Mutating an antibody Fv against a bacterial SH3 domain protein

The target was a bacterial SH3 domain peptide-binding protein from Comamonadaceae: MRVLKRQGKWVQVQDFENDRGWVYAPLTSRTPYHIVKANVANIRTGPGTKYRVIARASRGDLLRTKAKKTGWVKVEQSNGQMGWMSKKLVWGW

The starting Fv, with heavy (HC) and light (LC) chains each numbered sequentially, was: VH: DVQLQESGPGLVKPSQSLSLTCSVTGYSSFSKHSYSWIRQFPGNKLEWMGYIYSNGKTTFNPSLKSRFSITRDTSKNQFFLKLNSVTTEDTATYYCTRLDKELKVMAFWGQGTSVTVSS VL: DIQLTQTTSSLSASLGDRVTISCRASQDIDEVLNWYQQKPDGTVKLLIYYASDLYSGVPSRFTASGSGRDYSLAISNLEQEDIATYFCQQPIFYPLTFGGGTKLEIK

In silico complex, binder last:
Amino acid sequence: MRVLKRQGKWVQVQDFENDRGWVYAPLTSRTPYHIVKANVANIRTGPGTKYRVIARASRGDLLRTKAKKTGWVKVEQSNGQMGWMSKKLVWGW
Amino acid sequence: DVQLQESGPGLVKPSQSLSLTCSVTGYSSFSKHSYSWIRQFPGNKLEWMGYIYSNGKTTFNPSLKSRFSITRDTSKNQFFLKLNSVTTEDTATYYCTRLDKELKVMAFWGQGTSVTVSS
Amino acid sequence: DIQLTQTTSSLSASLGDRVTISCRASQDIDEVLNWYQQKPDGTVKLLIYYASDLYSGVPSRFTASGSGRDYSLAISNLEQEDIATYFCQQPIFYPLTFGGGTKLEIK
Repeated sequence: MRVLKRQGKWVQVQDFENDRGWVYAPLTSRTPYHIVKANVANIRTGPGTKYRVIARASRGDLLRTKAKKTGWVKVEQSNGQMGWMSKKLVWGW
Repeated sequence: DVQLQESGPGLVKPSQSLSLTCSVTGYSSFSKHSYSWIRQFPGNKLEWMGYIYSNGKTTFNPSLKSRFSITRDTSKNQFFLKLNSVTTEDTATYYCTRLDKELKVMAFWGQGTSVTVSS
Repeated sequence: DIQLTQTTSSLSASLGDRVTISCRASQDIDEVLNWYQQKPDGTVKLLIYYASDLYSGVPSRFTASGSGRDYSLAISNLEQEDIATYFCQQPIFYPLTFGGGTKLEIK
């Protein structure tokens, strides 16, 4: 399930088949997450475009938030892959 | 090697519907891939029309609104476009493509088929 | 929508030359940009994916680079078969968009 946007305490989510719906945010997560909004989103070794791309995520992927820096977030994919993404490619906290 | 071939009428009258077929050969895993339609207008401008994903869901360019659909027949290894209410502005060369599964890029293209919309 | 601008629409060069084709995006696309070759007969081939990675079977004389909004494709040691129109294309956000193309001719 993927988070697309937020309106108050409700978030719009999209499943893997592109169906959309709204859920109550406190019930959906107790861990900070980011949702990929770009169709192809690079995951890098560090917080910056100078750092090598090591993986890619797809639109709607749910990524665990591990750290933040100005303009960048460190995330973990469902397979355990960790790395840094530009905040422009995601929504979340 | 995968091959894609577009087929259909080369001439369509305004207000009618355009229907094209893409036949996919070379590999037997048709239903495990995603496909797209691209068109190229006179003057070389390319426009992405939409995707049909391996799960059968579709995503379309908003510029086509509700006029456009993509369907597939997995038993024939074919997918189709239908564009309703055509005008002369739909005159173009139409390409079908297959995405590389891992890279998600349009790596395999058909030869293209020319369609003219004229009275 | 993301616009891709190839300011050079037509380019003439000699066999053996090195040429560079530019593409500028209307916003930062985080190195998510592809390059395509369209031959005069209409045949389209993927050359470069994700700004700099060479697709399988593409000669190493094709290279590409860029970041942010600015990207380029370079062709070294021009050969007759390089006569084509070259398009950049972004897959990072829907709708997918293409540059206007750069037609390469050999003198």

Every structure, gain, loss and neutral effect described here was estimated by computation, not measured.

The first mutant carried HC K57R in CDR-H2, where lysine grazed the target's Glu17, Asn18 and Asp19. Once K57R was in the sequence, predicted affinity was essentially unchanged. Arginine lay against Asn18 and formed a salt bridge with Asp19, but such a peripheral charge pair may barely repay the cost of displacing water. The starting Fv remained the parent sequence.

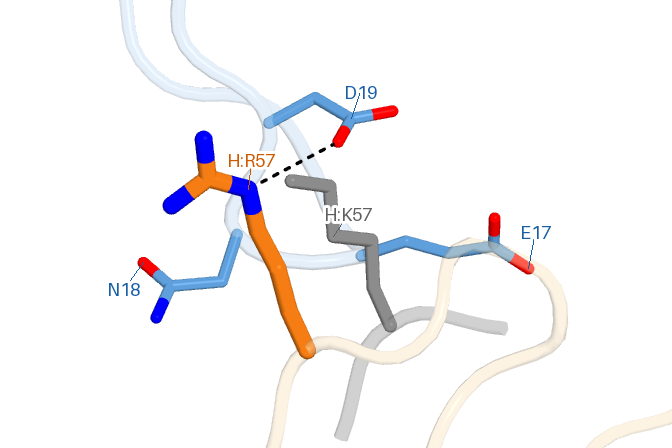
HC K57R is shown with the old side chain gray, the new one orange, and target Glu17, Asn18 and Asp19 blue. These views use one predicted model apiece and draw its polar contacts as dashes; the text goes by what most predictions agree on, which may be fewer bonds.

LC Y50W enlarged a CDR-L2 ring that rested on target Val40 and Arg56. Following Y50W, the Fv was predicted to bind about as strongly as before, and the mutation was dropped. Tryptophan retained only Arg56, and LC Asp53 lost its salt bridge to that arginine, suggesting that the bridge was dispensable.

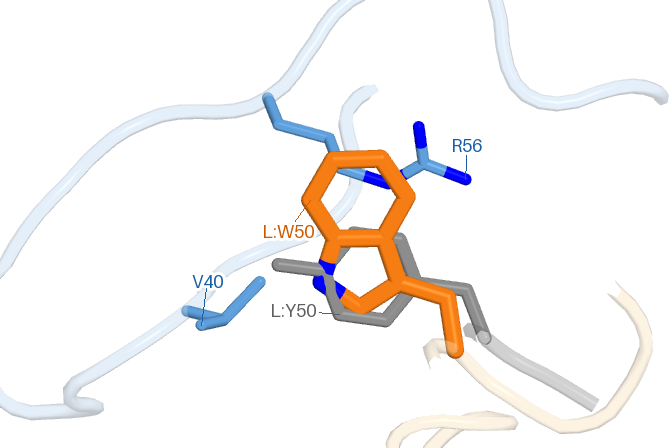
LC Y50W is shown with target Val40 and Arg56.

LC D28V replaced a CDR-L1 aspartate that only brushed target Lys88. This mutant was expected to show far weaker binding than the parent sequence. It could not be placed reliably on the target. So faint a contact does not explain the loss, although longer-range charge attraction may have mattered.

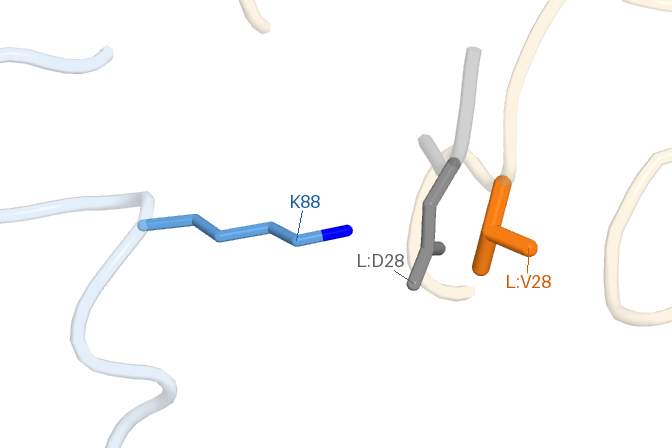
LC D28V is shown with target Lys88.

LC D30R reversed the charge of a CDR-L1 aspartate that formed a salt bridge with target Arg44 and a backbone hydrogen bond to Asn42. According to the prediction, it bound far worse than the parent sequence. No trustworthy complex emerged, plausibly because two arginines now repelled each other.

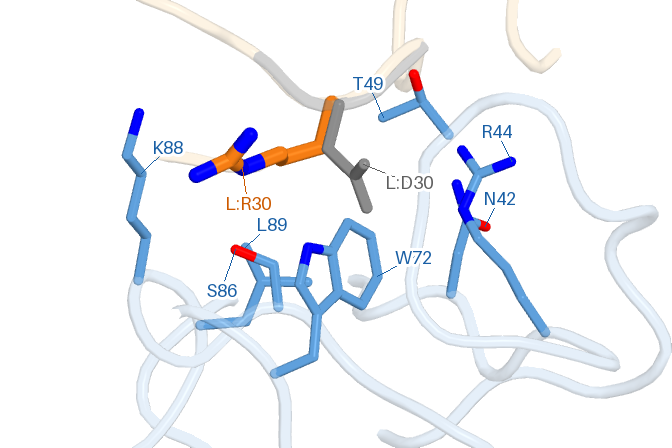
LC D30R is overlaid on the parent pose near target Asn42, Arg44 and Lys88.

LC D30W put a large aromatic group in place of the same partner of target Asn42 and Arg44. With tryptophan there, computed affinity was far lower. The binding mode was uncertain, but since no positive charge had been added, losing the acid or adding bulk seemed damaging enough.

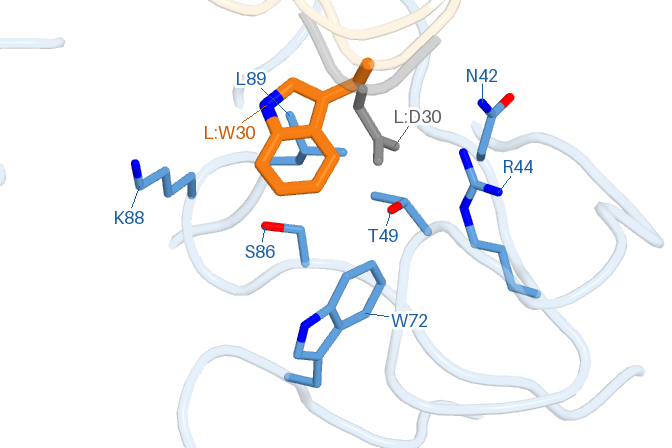
LC D30W is shown with target Asn42, Arg44 and Trp72.

LC E31R/Y50G altered a CDR-L1 glutamate paired with target Arg44 and the tyrosine covering Val40 and Arg56. Following these mutations, modelled binding was much weaker, with no dependable pose. Charge repulsion and lost aromatic packing were both plausible causes and could not be separated.

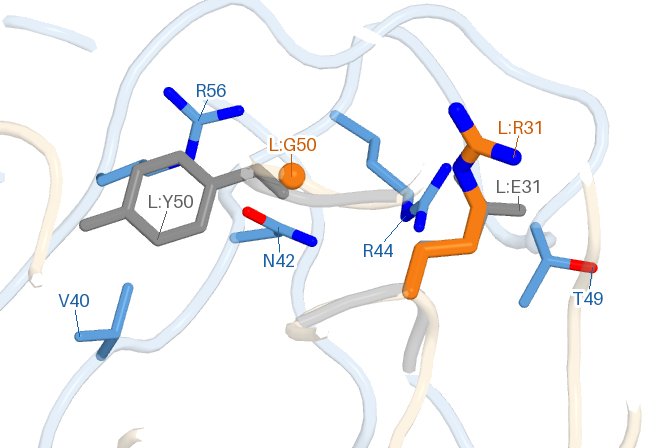
LC E31R/Y50G is overlaid on the parent pose near target Val40, Arg44 and Arg56.

LC D53N/I92L changed the CDR-L2 aspartate bridged to target Arg56 and a CDR-L3 isoleucine whose backbone hydrogen bonded to that of target Asn39. The mutant was expected to bind more strongly than the parent sequence, and it replaced it. Asn53 hardly reached Arg56 and LC Val32 left target Val40, but Leu92 kept the backbone bond and settled against target Ala38 and Leu89. Leucine's shape may have suited that nonpolar patch, though neither mutation was tested alone.

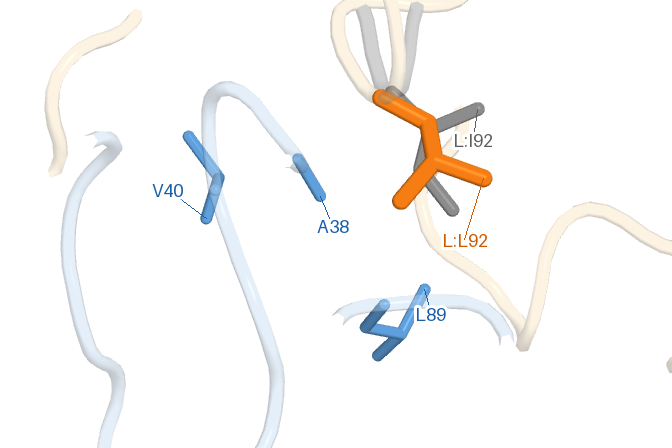
LC I92L is shown with target Ala38, Val40 and Leu89.

LC D30G/Y94S removed the aspartate engaging target Asn42 and Arg44, along with a CDR-L3 tyrosine that lay against and hydrogen bonded to target Asn39. The prediction put its binding far below that of the parent sequence. No convincing complex was found, perhaps because the small replacements gave up two anchoring points at once.

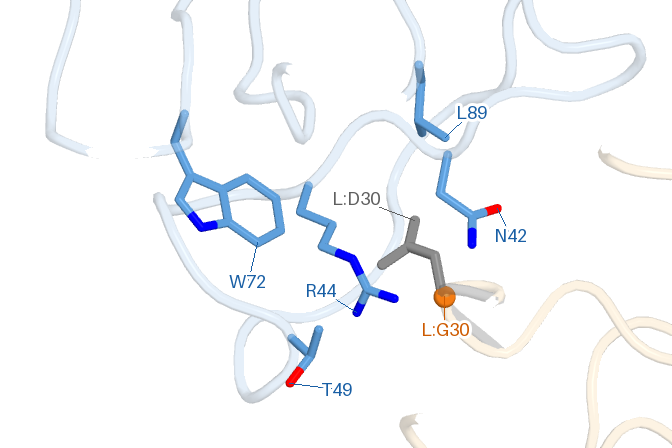
LC D30G is overlaid on the parent pose near target Asn42 and Arg44.

LC P91I replaced a CDR-L3 proline whose backbone hydrogen bonded to target Asn39. Once it was introduced, predicted affinity was higher, and P91I joined the parent sequence. Isoleucine made the same bond, while LC Asp30 lost a backbone bond to target Arg44, so the contacts did not explain the gain. Removing proline's rigid ring may have let the loop sit more comfortably.

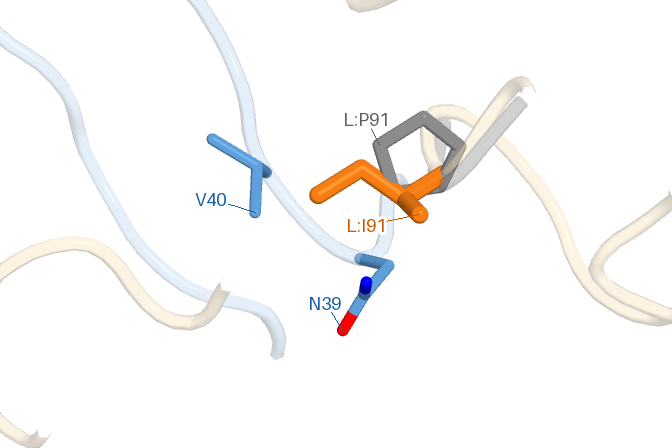
LC P91I is shown with target Asn39 and Val40.

LC F93Q exchanged a CDR-L3 ring nestled against target Lys37, Ala38 and Leu89 for a polar amide. Following F93Q, the Fv was predicted to bind more weakly. Glutamine left those residues and merely skimmed target Asn39, suggesting that this patch needed a broad hydrophobic cover.

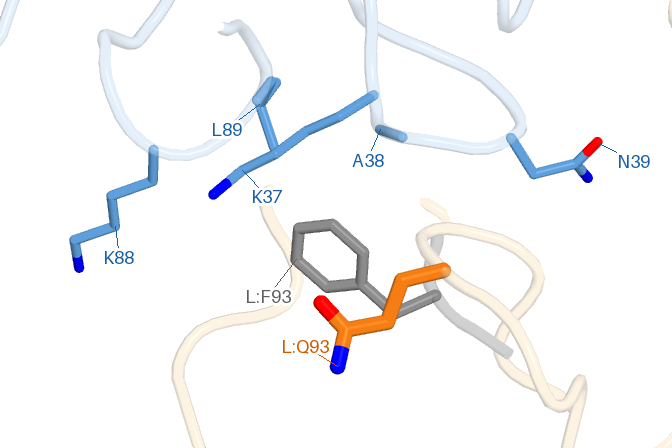
LC F93Q is shown with target Lys37, Ala38, Asn39 and Leu89.

HC K104R changed a CDR-H3 lysine in faint contact with target Val40 and Ser58. Its expected binding was about on par with the parent sequence, which was retained. Arginine hydrogen bonded to target Asn39 and Ser58, and LC Val32 and Ile91 closed onto Val40. The cost of desolvating and ordering a long side chain may have cancelled these additions.

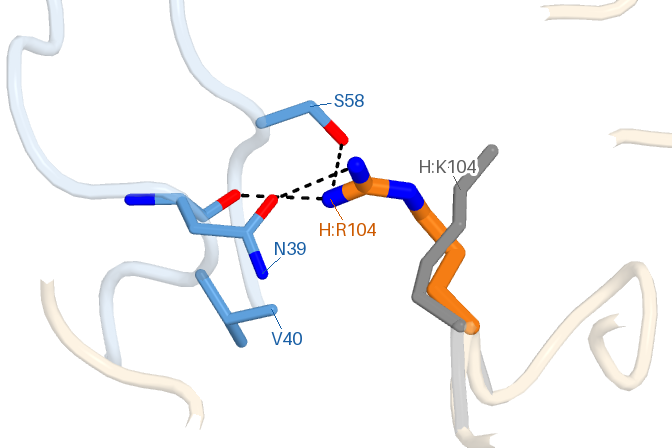
HC K104R is shown near target Asn39, Val40 and Ser58, with the parent overlaid on the new pose.

LC I91T/L92I altered two residues whose backbones bonded to target Asn39, the leucine also touching Leu89. According to the prediction, the mutant bound worse than the parent sequence. Those contacts all survived and LC Val32 regained target Val40, leaving no obvious cause. Threonine's polarity or the return of a beta-branched residue at LC 92 could have been responsible.

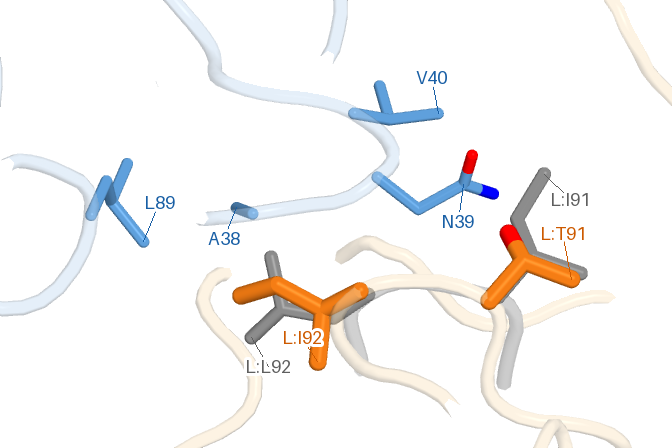
LC I91T/L92I is shown with target Ala38, Asn39, Val40 and Leu89.

HC Y51D/LC L96M changed residues in CDR-H2 and CDR-L3 that each just reached target Asn39. With both in place, computed affinity was about the same, and neither was kept. Asp51 made no lasting contact and Met96 stayed marginal, while HC Lys104 engaged target Asn39 and Val40, and LC Val32 also met Val40. The mutated positions probably contributed little, unless their effects offset each other.

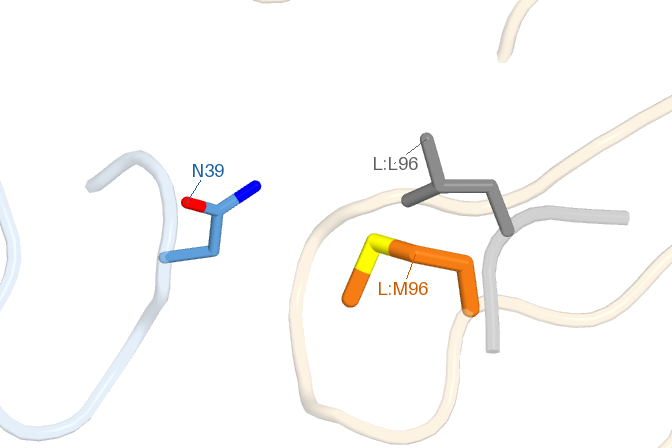
LC L96M is shown with target Asn39.

LC D30R was tried again in the updated parent sequence, where aspartate still held target Asn42 and Arg44. Following the mutation, modelled binding was again far weaker, and no reliable pose was obtained. The intervening gains evidently could not compensate for reversing this charge.

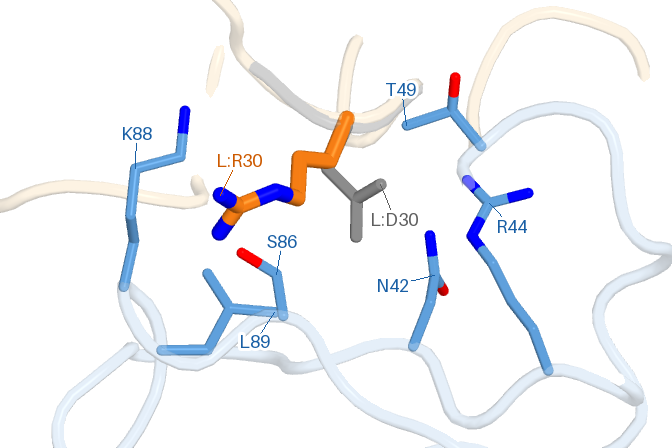
LC D30R is overlaid on the updated parent pose near target Asn42, Arg44 and Lys88.

HC S28G trimmed a CDR-H1 serine with no persistent target contact. The mutant was expected to bind about as well as the parent sequence and was set aside. Glycine made no stable contact either, as would suit a position outside the interface.

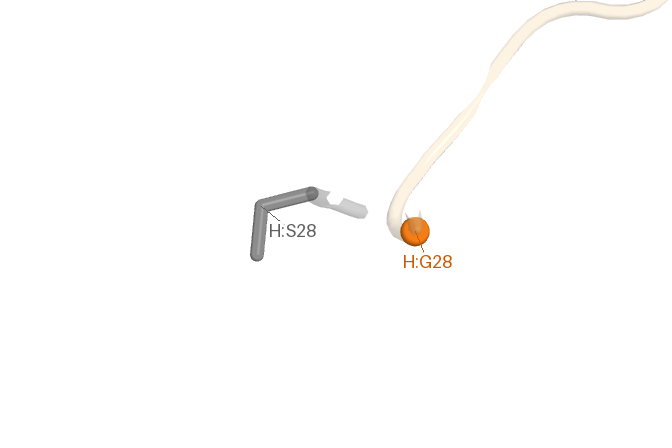
HC S28G is shown with no target residue near enough to draw.

LC Y50Q/L92S put polar residues in place of the tyrosine on target Val40 and Arg56 and the leucine on target Leu89. The prediction had it binding far worse than the parent sequence. Gln50 hydrogen bonded to target Asn42 and Ser92 kept the backbone bond to Asn39, but both lost their packing. New contacts from HC Lys104 and LC Asp30 apparently could not replace that buried surface.

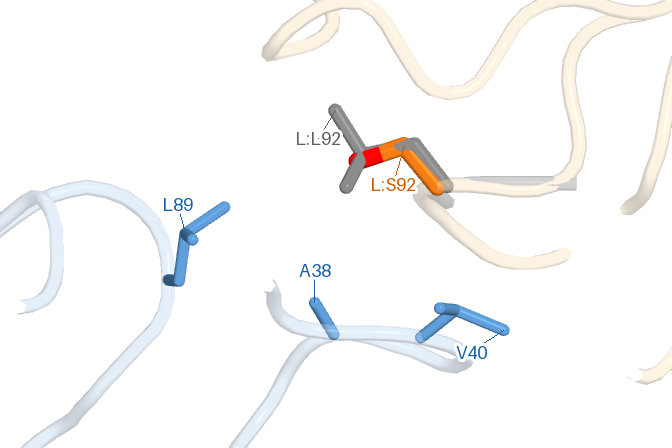
LC L92S is shown with target Ala38, Val40 and Leu89.

LC Y94L replaced the tyrosine that both leaned on and hydrogen bonded to target Asn39. Once Y94L was in the sequence, predicted affinity was higher, and it was carried forward. Leucine kept the packing without the hydrogen bond. The contacts did not explain the improvement, though a more compact nonpolar group may have fitted better.

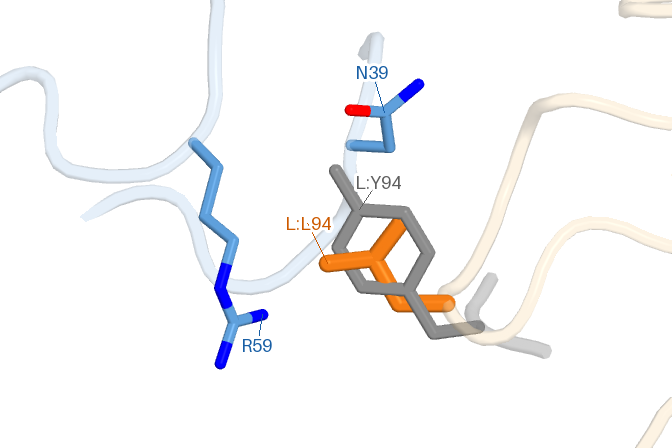
LC Y94L is shown with target Asn39 and Arg59.

LC D30Q/L92Y changed the aspartate bonded to target Asn42 and Arg44 and the leucine contacting target Asn39 and Leu89. Following these mutations, the Fv was predicted to bind more weakly. Gln30 kept only the backbone bond to Asn42 and traded the salt bridge for a hydrogen bond. Tyr92 preserved leucine's contacts and added a backbone bond to target Val40, which LC Val32 and Ile91 also touched. The lost charge was a likely cause, although tyrosine's bulk could have contributed.

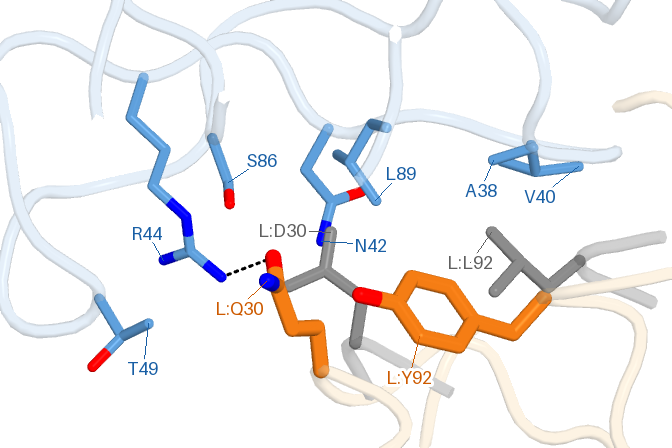
LC D30Q/L92Y is shown with target Val40, Asn42, Arg44 and Leu89.

The best design carried LC D53N/P91I/I92L/Y94L and was predicted to bind far better than the starting Fv, with moderate confidence in its modelled interface: VH: DVQLQESGPGLVKPSQSLSLTCSVTGYSSFSKHSYSWIRQFPGNKLEWMGYIYSNGKTTFNPSLKSRFSITRDTSKNQFFLKLNSVTTEDTATYYCTRLDKELKVMAFWGQGTSVTVSS VL: DIQLTQTTSSLSASLGDRVTISCRASQDIDEVLNWYQQKPDGTVKLLIYYASNLYSGVPSRFTASGSGRDYSLAISNLEQEDIATYFCQQILFLPLTFGGGTKLEIK

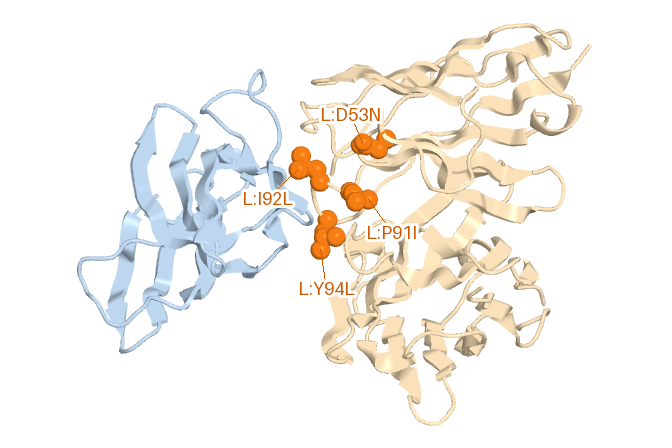
The whole final complex is shown with the target pale blue, the Fv pale orange and the mutated side chains as orange spheres.

Overall, the predictions favored an interface carried by the light chain. They favored aspartate at LC 30 facing target Asn42 and Arg44, and an aromatic ring at LC 50 against target Arg56. In CDR-L3 they favored a hydrophobic run: Ile91 and Leu92 offering their backbones to target Asn39, Leu92 and Phe93 covering target Leu89, Phe93 also reaching Lys37 and Ala38, and Leu94 resting on Asn39. The acid at LC 53 appeared unnecessary, and extra heavy chain contacts brought no clear benefit.

The predictions argued against removing the acids at LC 28 and 30, placing positive charge near target Arg44, or making LC 93 polar. Small or polar residues at LC 50, 91, 92 and 94 also looked unfavorable, though that evidence came only from double mutants.